# Interface mutations in a minibinder against a bacterial ATP-dependent protease

The target was a bacterial ATP-dependent protease.

Target sequence: MIAKTYTYAIQGIDAVLVEVEVDIATGLPAYATVGLPDSAVRESRDRIKAALQNSGYAFPMDRITVNLAPASIKKEGSGFDLPIAIGILTAIGMVPQDQAATHVLAGELALDGRIYER

Starting binder sequence: PVLRVTIIDINGKEYEYELKVDEQVVVKSGDVLTKVYFFQNKDGELKVLVRVFKNGKQQDVKQVEMKLGEKKTVTVKVDGKPVIVKLEVVDN

Here is the predicted structure of the unmutated complex.
Amino acid sequence: MIAKTYTYAIQGIDAVLVEVEVDIATGLPAYATVGLPDSAVRESRDRIKAALQNSGYAFPMDRITVNLAPASIKKEGSGFDLPIAIGILTAIGMVPQDQAATHVLAGELALDGRIYER
Amino acid sequence: PVLRVTIIDINGKEYEYELKVDEQVVVKSGDVLTKVYFFQNKDGELKVLVRVFKNGKQQDVKQVEMKLGEKKTVTVKVDGKPVIVKLEVVDN
């Protein structure tokens, strides 16, 4: 199961488009980030799990790989938490792929979660 | 709280489990894999995620809310055939 969301990273004075690809495979639970994540991005699992569960969604007990492209751009901070969370929900079928970008832009995980559950 | 889970696979075979909060059971029957995950949000609301896979590819997904003492039946489908998941939350 693969989902893609998009966000931006700052490089100098420029905003660079970053593709957030979330791949979910069955197997032993694991969480990995690739594509030059900083420590905040690498440590995002528990923040994302809490955010999803507090919004009424599961954090799936699967092998989760988050690929941040392009690999040449350093990804810093917790600003990737929402794109990754939406990517996880999209990959497991709780958010349609064509709605994922809307949720990321609006920052509406909690609101969309309640509406979607009803 | 403890979740009692009965899984009835596409062949009618029954499997029984008990799950604590934040636990998952994975049942493999042939090329079909059923996952049942029991979790809780910050407000103490209990939820169950039920997913079924064929050859590693997710075929169906459902999530339900559960209350203490409640029984629910969730049906997920693979190739048009049902996997039936009976759920009961009990106090431990």

Every structure and outcome was predicted by computer, and nothing was measured in the laboratory.

## The binder's sheet face

The first variant was Phe39Lys + Arg51Met. In the starting binder, which served as the template, Phe39 lay against target Gln53, Tyr57 and Ala58, and Arg51 formed a salt bridge with target Asp62. The variant ranked far lower, and no reliable binding arrangement was predicted. Loss of the aromatic ring, the charge pair or both could have been responsible.

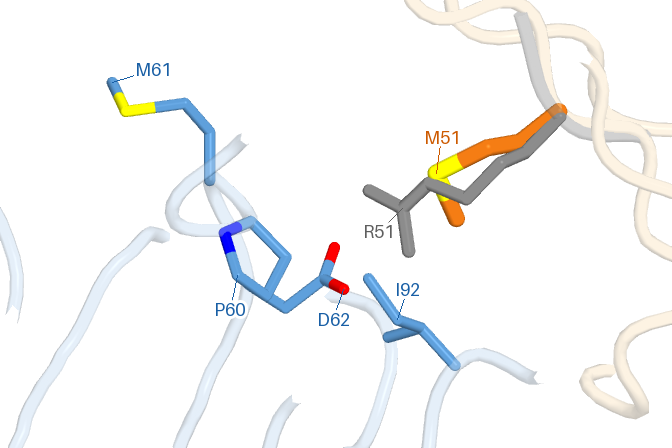
Arg51Met overlaid on the template's pose near target Met61 and Asp62, with the old side chain in gray, the new one in orange and target residues in blue. In every panel, a dashed line is a polar contact in that particular model; the text counts only contacts that most of the models share.

Lys35Asn + Gln63Ile altered two polar binder residues. Lys35 had touched target Thr26 and paired with target Asp62, while Gln63 had hydrogen-bonded to the target backbone at Gly56 and Ala58 and touched target Met94. This pair also ranked far lower. The binder could not be placed with confidence, perhaps because asparagine lacks lysine's charge and reach, and isoleucine's side chain cannot form hydrogen bonds.

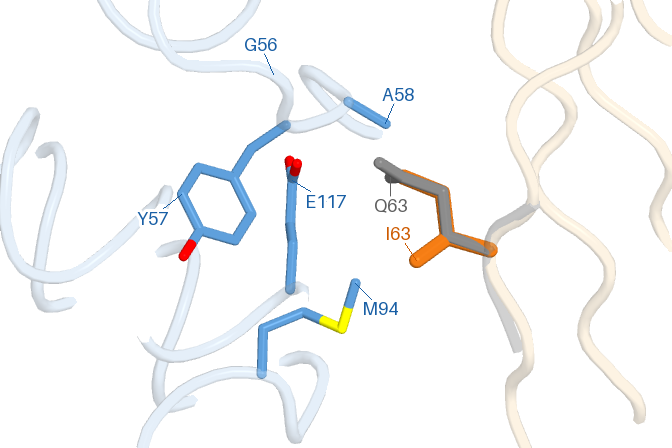
Gln63Ile overlaid on the template's pose near target Gly56, Ala58 and Met94.

Tyr37His + Gln63Tyr replaced the same glutamine along with binder Tyr37, which had hydrogen-bonded to target Gln53 and rested on target Ala58 and Met61. The ranking was much lower, and the binding mode was uncertain. Histidine may have been too short to reach target Gln53, or tyrosine too bulky at binder position 63.

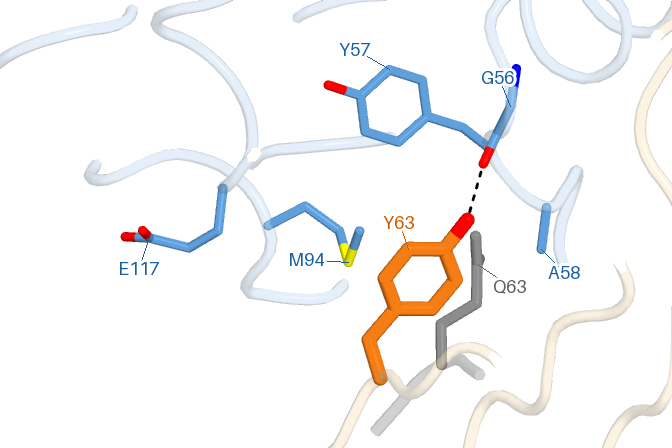
Gln63Tyr with target Gly56, Tyr57, Ala58 and Met94.

Phe39Trp + Val61Met enlarged the binder ring over target Gln53, Tyr57 and Ala58 and replaced a valine that only grazed target Ile92. The variant ranked higher and became the template. Trp39 kept the ring's partners and added target Gly56, while binder Met61 reached target Met94. Contacts from binder Tyr37 to target Ala58 and from binder Lys47 to target Gly56 were lost. Broader nonpolar packing probably outweighed these losses, although neither mutation was tested alone.

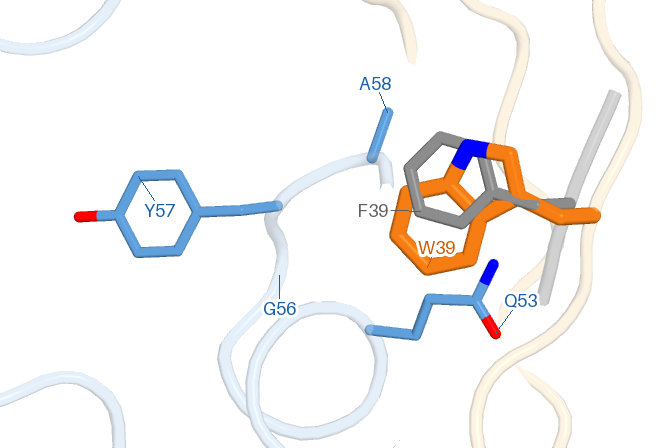
Phe39Trp with target Gln53, Gly56, Tyr57 and Ala58.

Arg51Tyr changed only the binder arginine that paired with target Asp62. It ranked far lower than the template and gave no dependable model of the complex. Tyrosine is large and can donate a hydrogen bond, but it is uncharged, which suggested that this site needed a positive group opposite the aspartate.

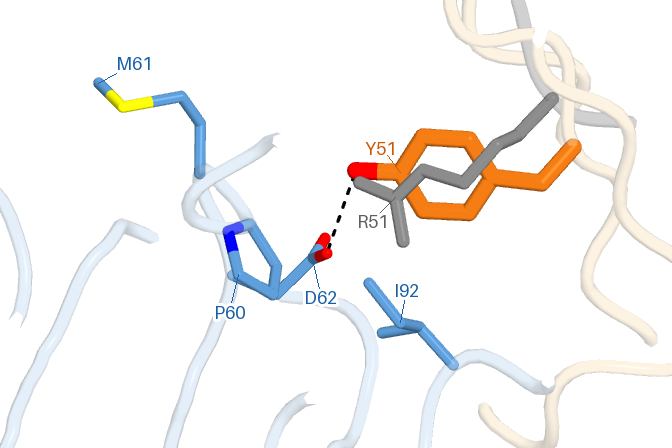
Arg51Tyr with target Pro60, Met61, Asp62 and Ile92.

Leu49Phe put an aromatic ring where a binder leucine had touched target Ala58. This mutation ranked higher and was carried forward. Phe49 contacted both Ala58 and Met94 of the target, so the ring probably filled the nonpolar space between them more completely. Elsewhere, binder Lys35 gained a hydrogen bond to the backbone of target Thr26, and binder Gln63 lost its bond to that of target Ala58.

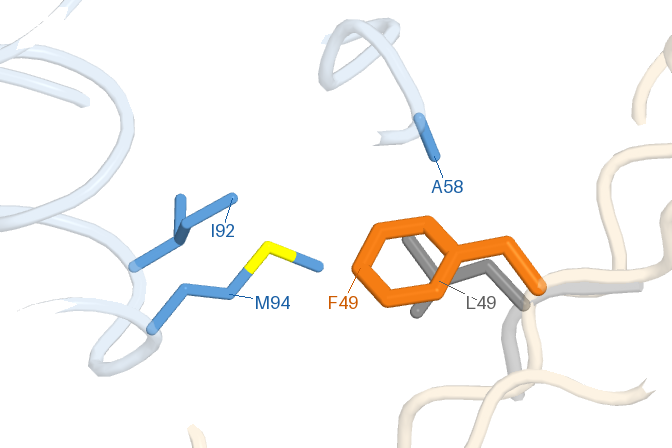
Leu49Phe with target Ala58, Ile92 and Met94.

Lys28Arg exchanged one positive side chain for another at a binder position with no consistent target contact. The ranking was essentially unchanged, and the template kept Lys28. Arginine found no stable partner either, which probably explained the neutral result.

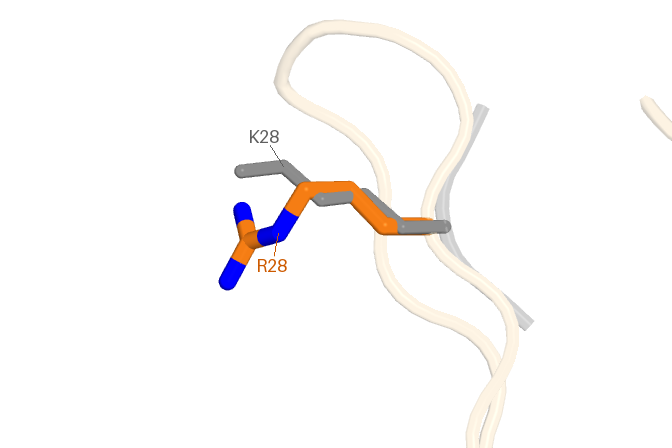
Lys28Arg, with no target residue near enough to be drawn.

## Packing and polar contacts around target Met94 and Met61

Met61Val + Val78Ala restored the starting valine at binder position 61, where methionine now lay against target Ile92, Gly93 and Met94. It also shortened binder Val78, which had no lasting target contact. The variant ranked far lower. Val61 only brushed target Ile92 and Met94, and Ala78 stayed out of the interface. Binder Tyr37 regained target Ala58, but hydrogen bonds to target Thr26 and Asn54 disappeared. Valine's short reach was a plausible cause, though Ala78 might also have weakened the binder's own fold.

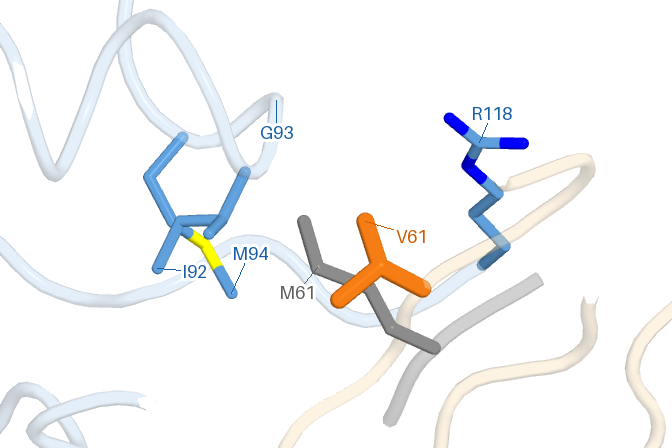
Binder mutation Met61Val with target Ile92, Gly93 and Met94.

In Lys35Gln + Met61Trp, the same methionine became bulkier, and the binder gave up the lysine that engaged target Thr26 and Asp62. The result ranked lower. Trp61 contacted target Gly93, Met94, Tyr116 and Arg118, whereas Gln35 made only marginal contact with target Met61 and Asp62. The lost salt bridge and hydrogen bond may have cost more than the new packing supplied, but the effect of tryptophan alone remained unknown.

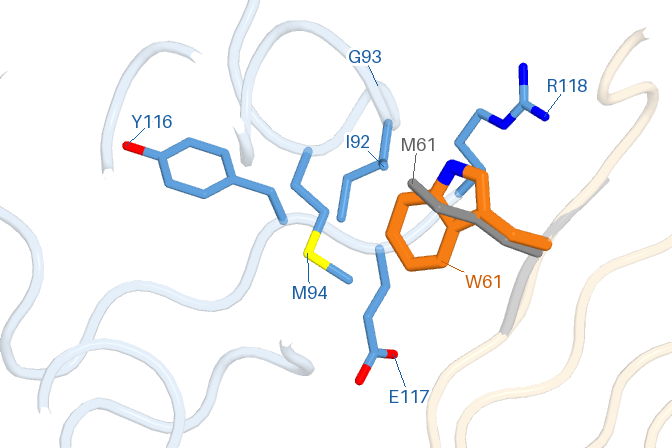
Binder mutation Met61Trp with target Gly93, Met94, Tyr116 and Arg118.

Tyr37Val + Arg51Tyr replaced the binder tyrosine that met target Gln53 and Met61, together with the arginine opposite target Asp62. It ranked much lower, with no trustworthy placement on the target. Arg51Tyr had already caused a large drop alone, so this variant said little about valine at position 37.

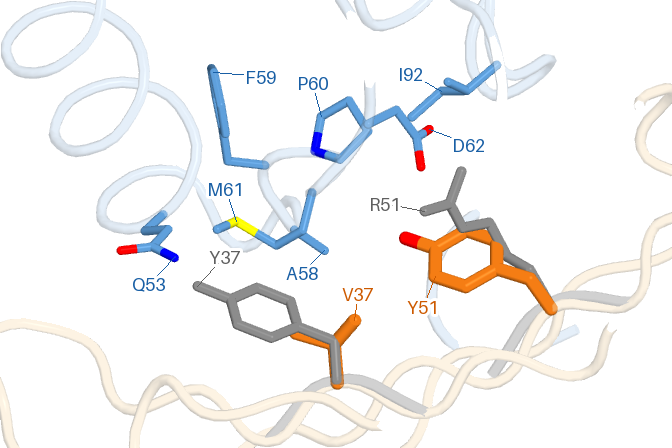
Tyr37Val + Arg51Tyr overlaid on the template's pose near target Gln53, Met61 and Asp62.

Phe49Val + Phe53His changed two binder rings, the first lying on target Ala58 and Met94 and the second on target Thr26. A far lower ranking followed. Val49 reached only target Ala58, and His53 scarcely met target Thr26. Binder Lys35, Trp39 and Met61 also lost interactions with target Thr26, Gly56 and Gly93, respectively. The smaller side chains appeared to loosen packing across the sheet, although their effects could not be separated.

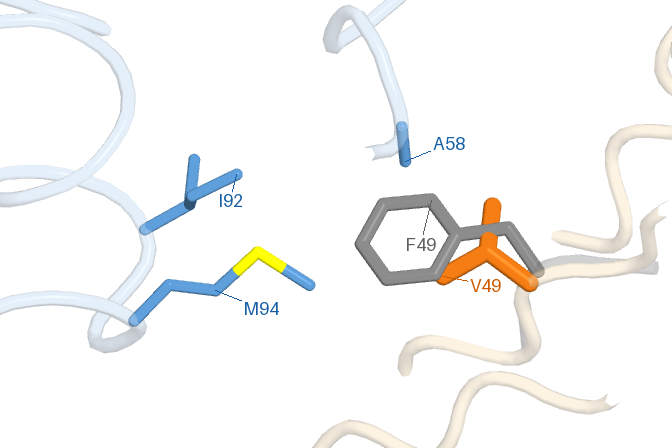
Phe49Val with target Ala58, Ile92 and Met94.

Tyr37Phe removed just the hydroxyl through which the binder tyrosine hydrogen-bonded to target Gln53. The variant ranked far lower. Phe37 still rested on target Met61, but the hydrogen bond was gone, as were the salt bridge from binder Asp22 to target Lys49 and the bond from binder Lys35 to the target Thr26 backbone. New contacts with target Ile92 and Ala58 did not compensate. The hydroxyl therefore seemed to help seat the binder against the target helix carrying Lys49 and Gln53.

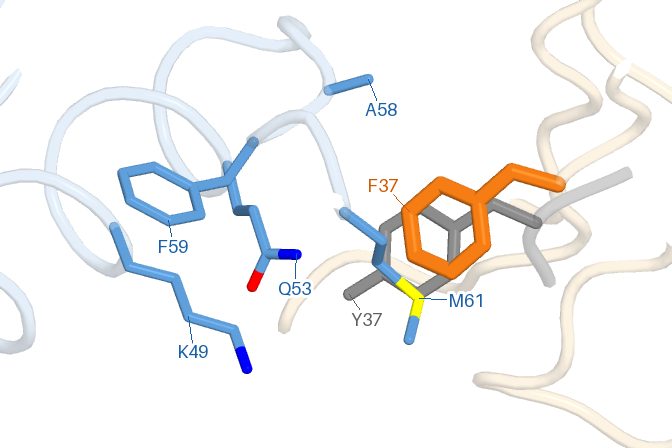
Tyr37Phe with target Lys49, Gln53 and Met61.

## Binder loops beside target Asn54 and Thr26

Lys42Leu altered a binder loop residue that touched target Asn54 and hydrogen-bonded to it through its own backbone. The mutation ranked lower. Leu42 preserved both interactions, so the local contacts did not explain the decline. Farther away, binder Leu33 gained contact with target Thr26 while binder Lys35 lost its hydrogen bond there.

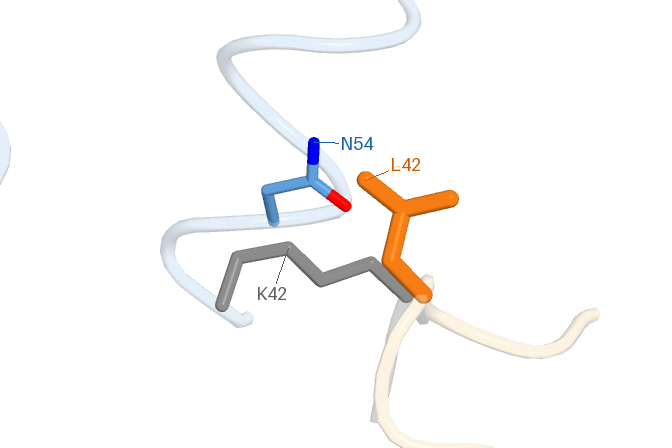
Lys42Leu with target Asn54.

Val2Lys + Gly56Asp added two charged residues to the binder. Its Val2 had no regular target partner, and its loop residue Gly56 barely reached target Thr26. This variant ranked higher, and both mutations entered the template. Asp56 formed a hydrogen bond to target Thr26, while Lys2 remained outside the interface. A carboxylate is a good acceptor for a nearby threonine, making the new bond the likelier explanation, but a contribution from Lys2 was not excluded.

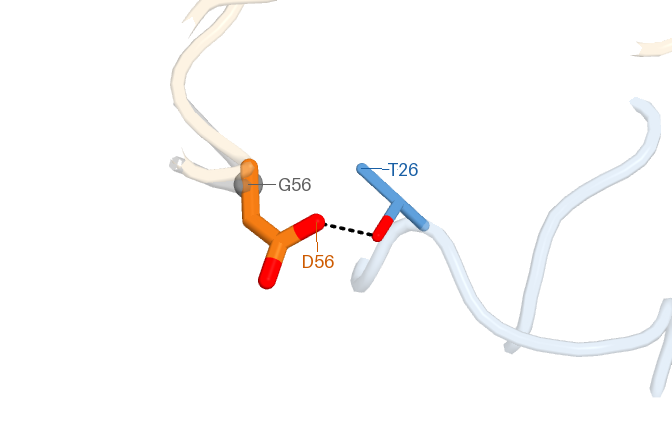
Binder mutation Gly56Asp with target Thr26.

## Strand contacts with the target helix and adjoining loop

Gln40Val + Arg51Leu introduced nonpolar side chains at binder Gln40, which lightly touched target Gln53, and at Arg51, the partner of target Asp62. The pair ranked far lower and left the binder's position unresolved. Gln40Val was not tested separately, but the outcome matched every other variant that removed the positive charge at position 51.

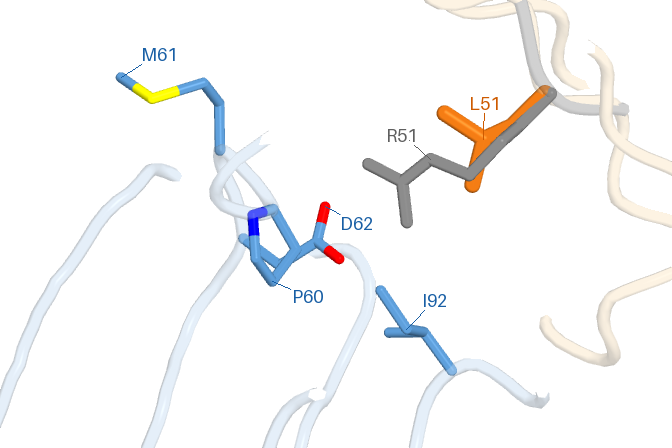
Arg51Leu overlaid on the template's pose near target Pro60, Met61 and Asp62.

Phe49Tyr + Gln63Ile added a hydroxyl to the binder ring over target Ala58 and Met94 and replaced the glutamine bonded to the backbone of target Gly56. The ranking was far lower, and the binder shifted on the target. Tyr49 touched target Ala58 and hydrogen-bonded to its backbone, while Ile63 took over the contact with target Met94. Binder Lys35 gained a bond to the target Met61 backbone, but polar links to target Lys49, Gln53 and Asn54 were lost. Either mutation might have favored this shift at the expense of the helix contacts.

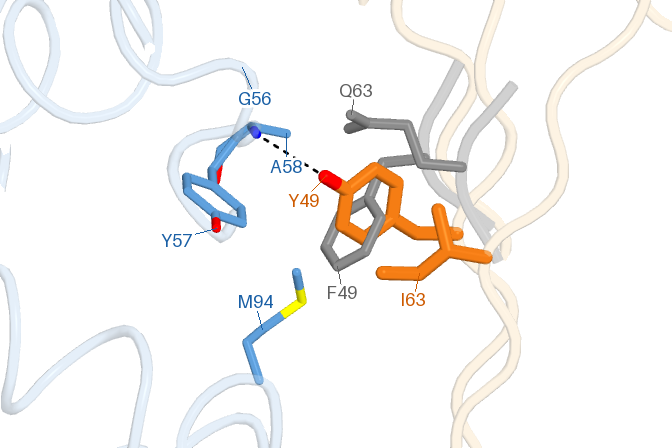
Phe49Tyr + Gln63Ile with target Gly56, Tyr57, Ala58 and Met94.

Asp22His + Tyr37Phe changed the binder residues that formed a salt bridge with target Lys49 and a hydrogen bond with target Gln53. It ranked far lower than the template, and no convincing bound arrangement emerged. Removing both links plausibly freed the binder from the helix, although Tyr37Phe alone had been enough for a large drop.

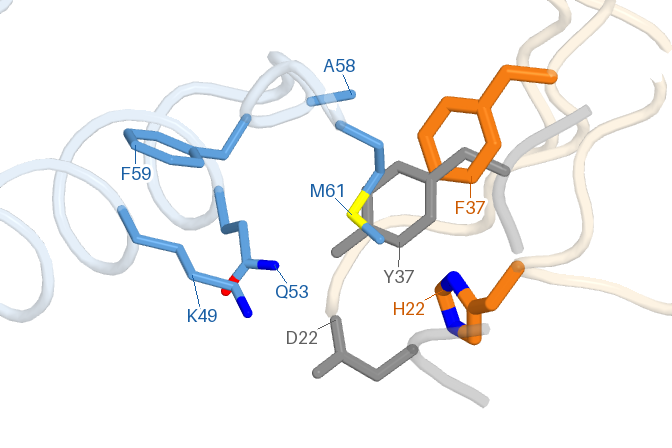
Asp22His + Tyr37Phe with target Lys49, Gln53 and Met61.

## The whole interface

The best design carried Val2Lys + Phe39Trp + Leu49Phe + Gly56Asp + Val61Met. It ranked far higher than the starting binder, and its interface was predicted with confidence.

Final binder sequence: PKLRVTIIDINGKEYEYELKVDEQVVVKSGDVLTKVYFWQNKDGELKVFVRVFKNDKQQDMKQVEMKLGEKKTVTVKVDGKPVIVKLEVVDN

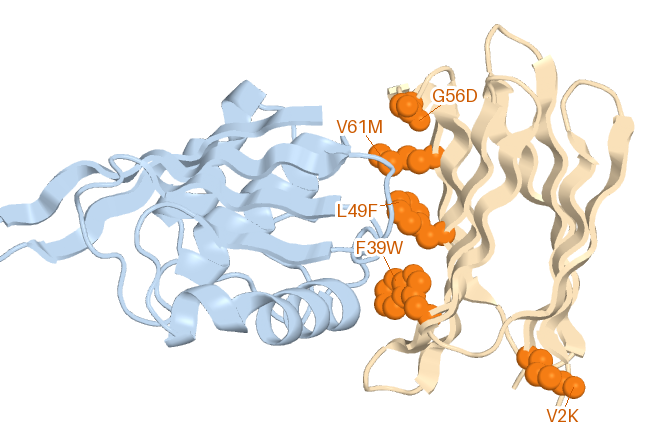
The final complex, with the target in pale blue, the binder in pale orange and the side chains that differ from the start as orange spheres.

The predictions favored a binder sheet that combined large nonpolar side chains with precisely placed polar groups. Binder Trp39 covered target Gln53 and Gly56 through Ala58, binder Phe49 spanned target Ala58 and Met94, and binder Met61 extended along target Ile92 through Met94. Of these gains, only Phe49 was isolated by a single mutation. The clearest polar preferences were binder Tyr37, with its hydroxyl on target Gln53, and binder Arg51, with its charge on target Asp62. Lysine was also preferred to leucine at binder position 42.

Paired mutations gave less direct support for an acid at binder position 22 opposite target Lys49, lysine at 35 between target Thr26 and Asp62, and glutamine at 63 for the target Gly56 backbone. The same held for binder Phe53 and Asp56 beside target Thr26. The predictions disfavored variants that neutralized binder position 51, removed the hydroxyl at 37, shrank 49 or 61 to valine, or traded established salt bridges and hydrogen bonds to the target helix or Asp62 for extra packing.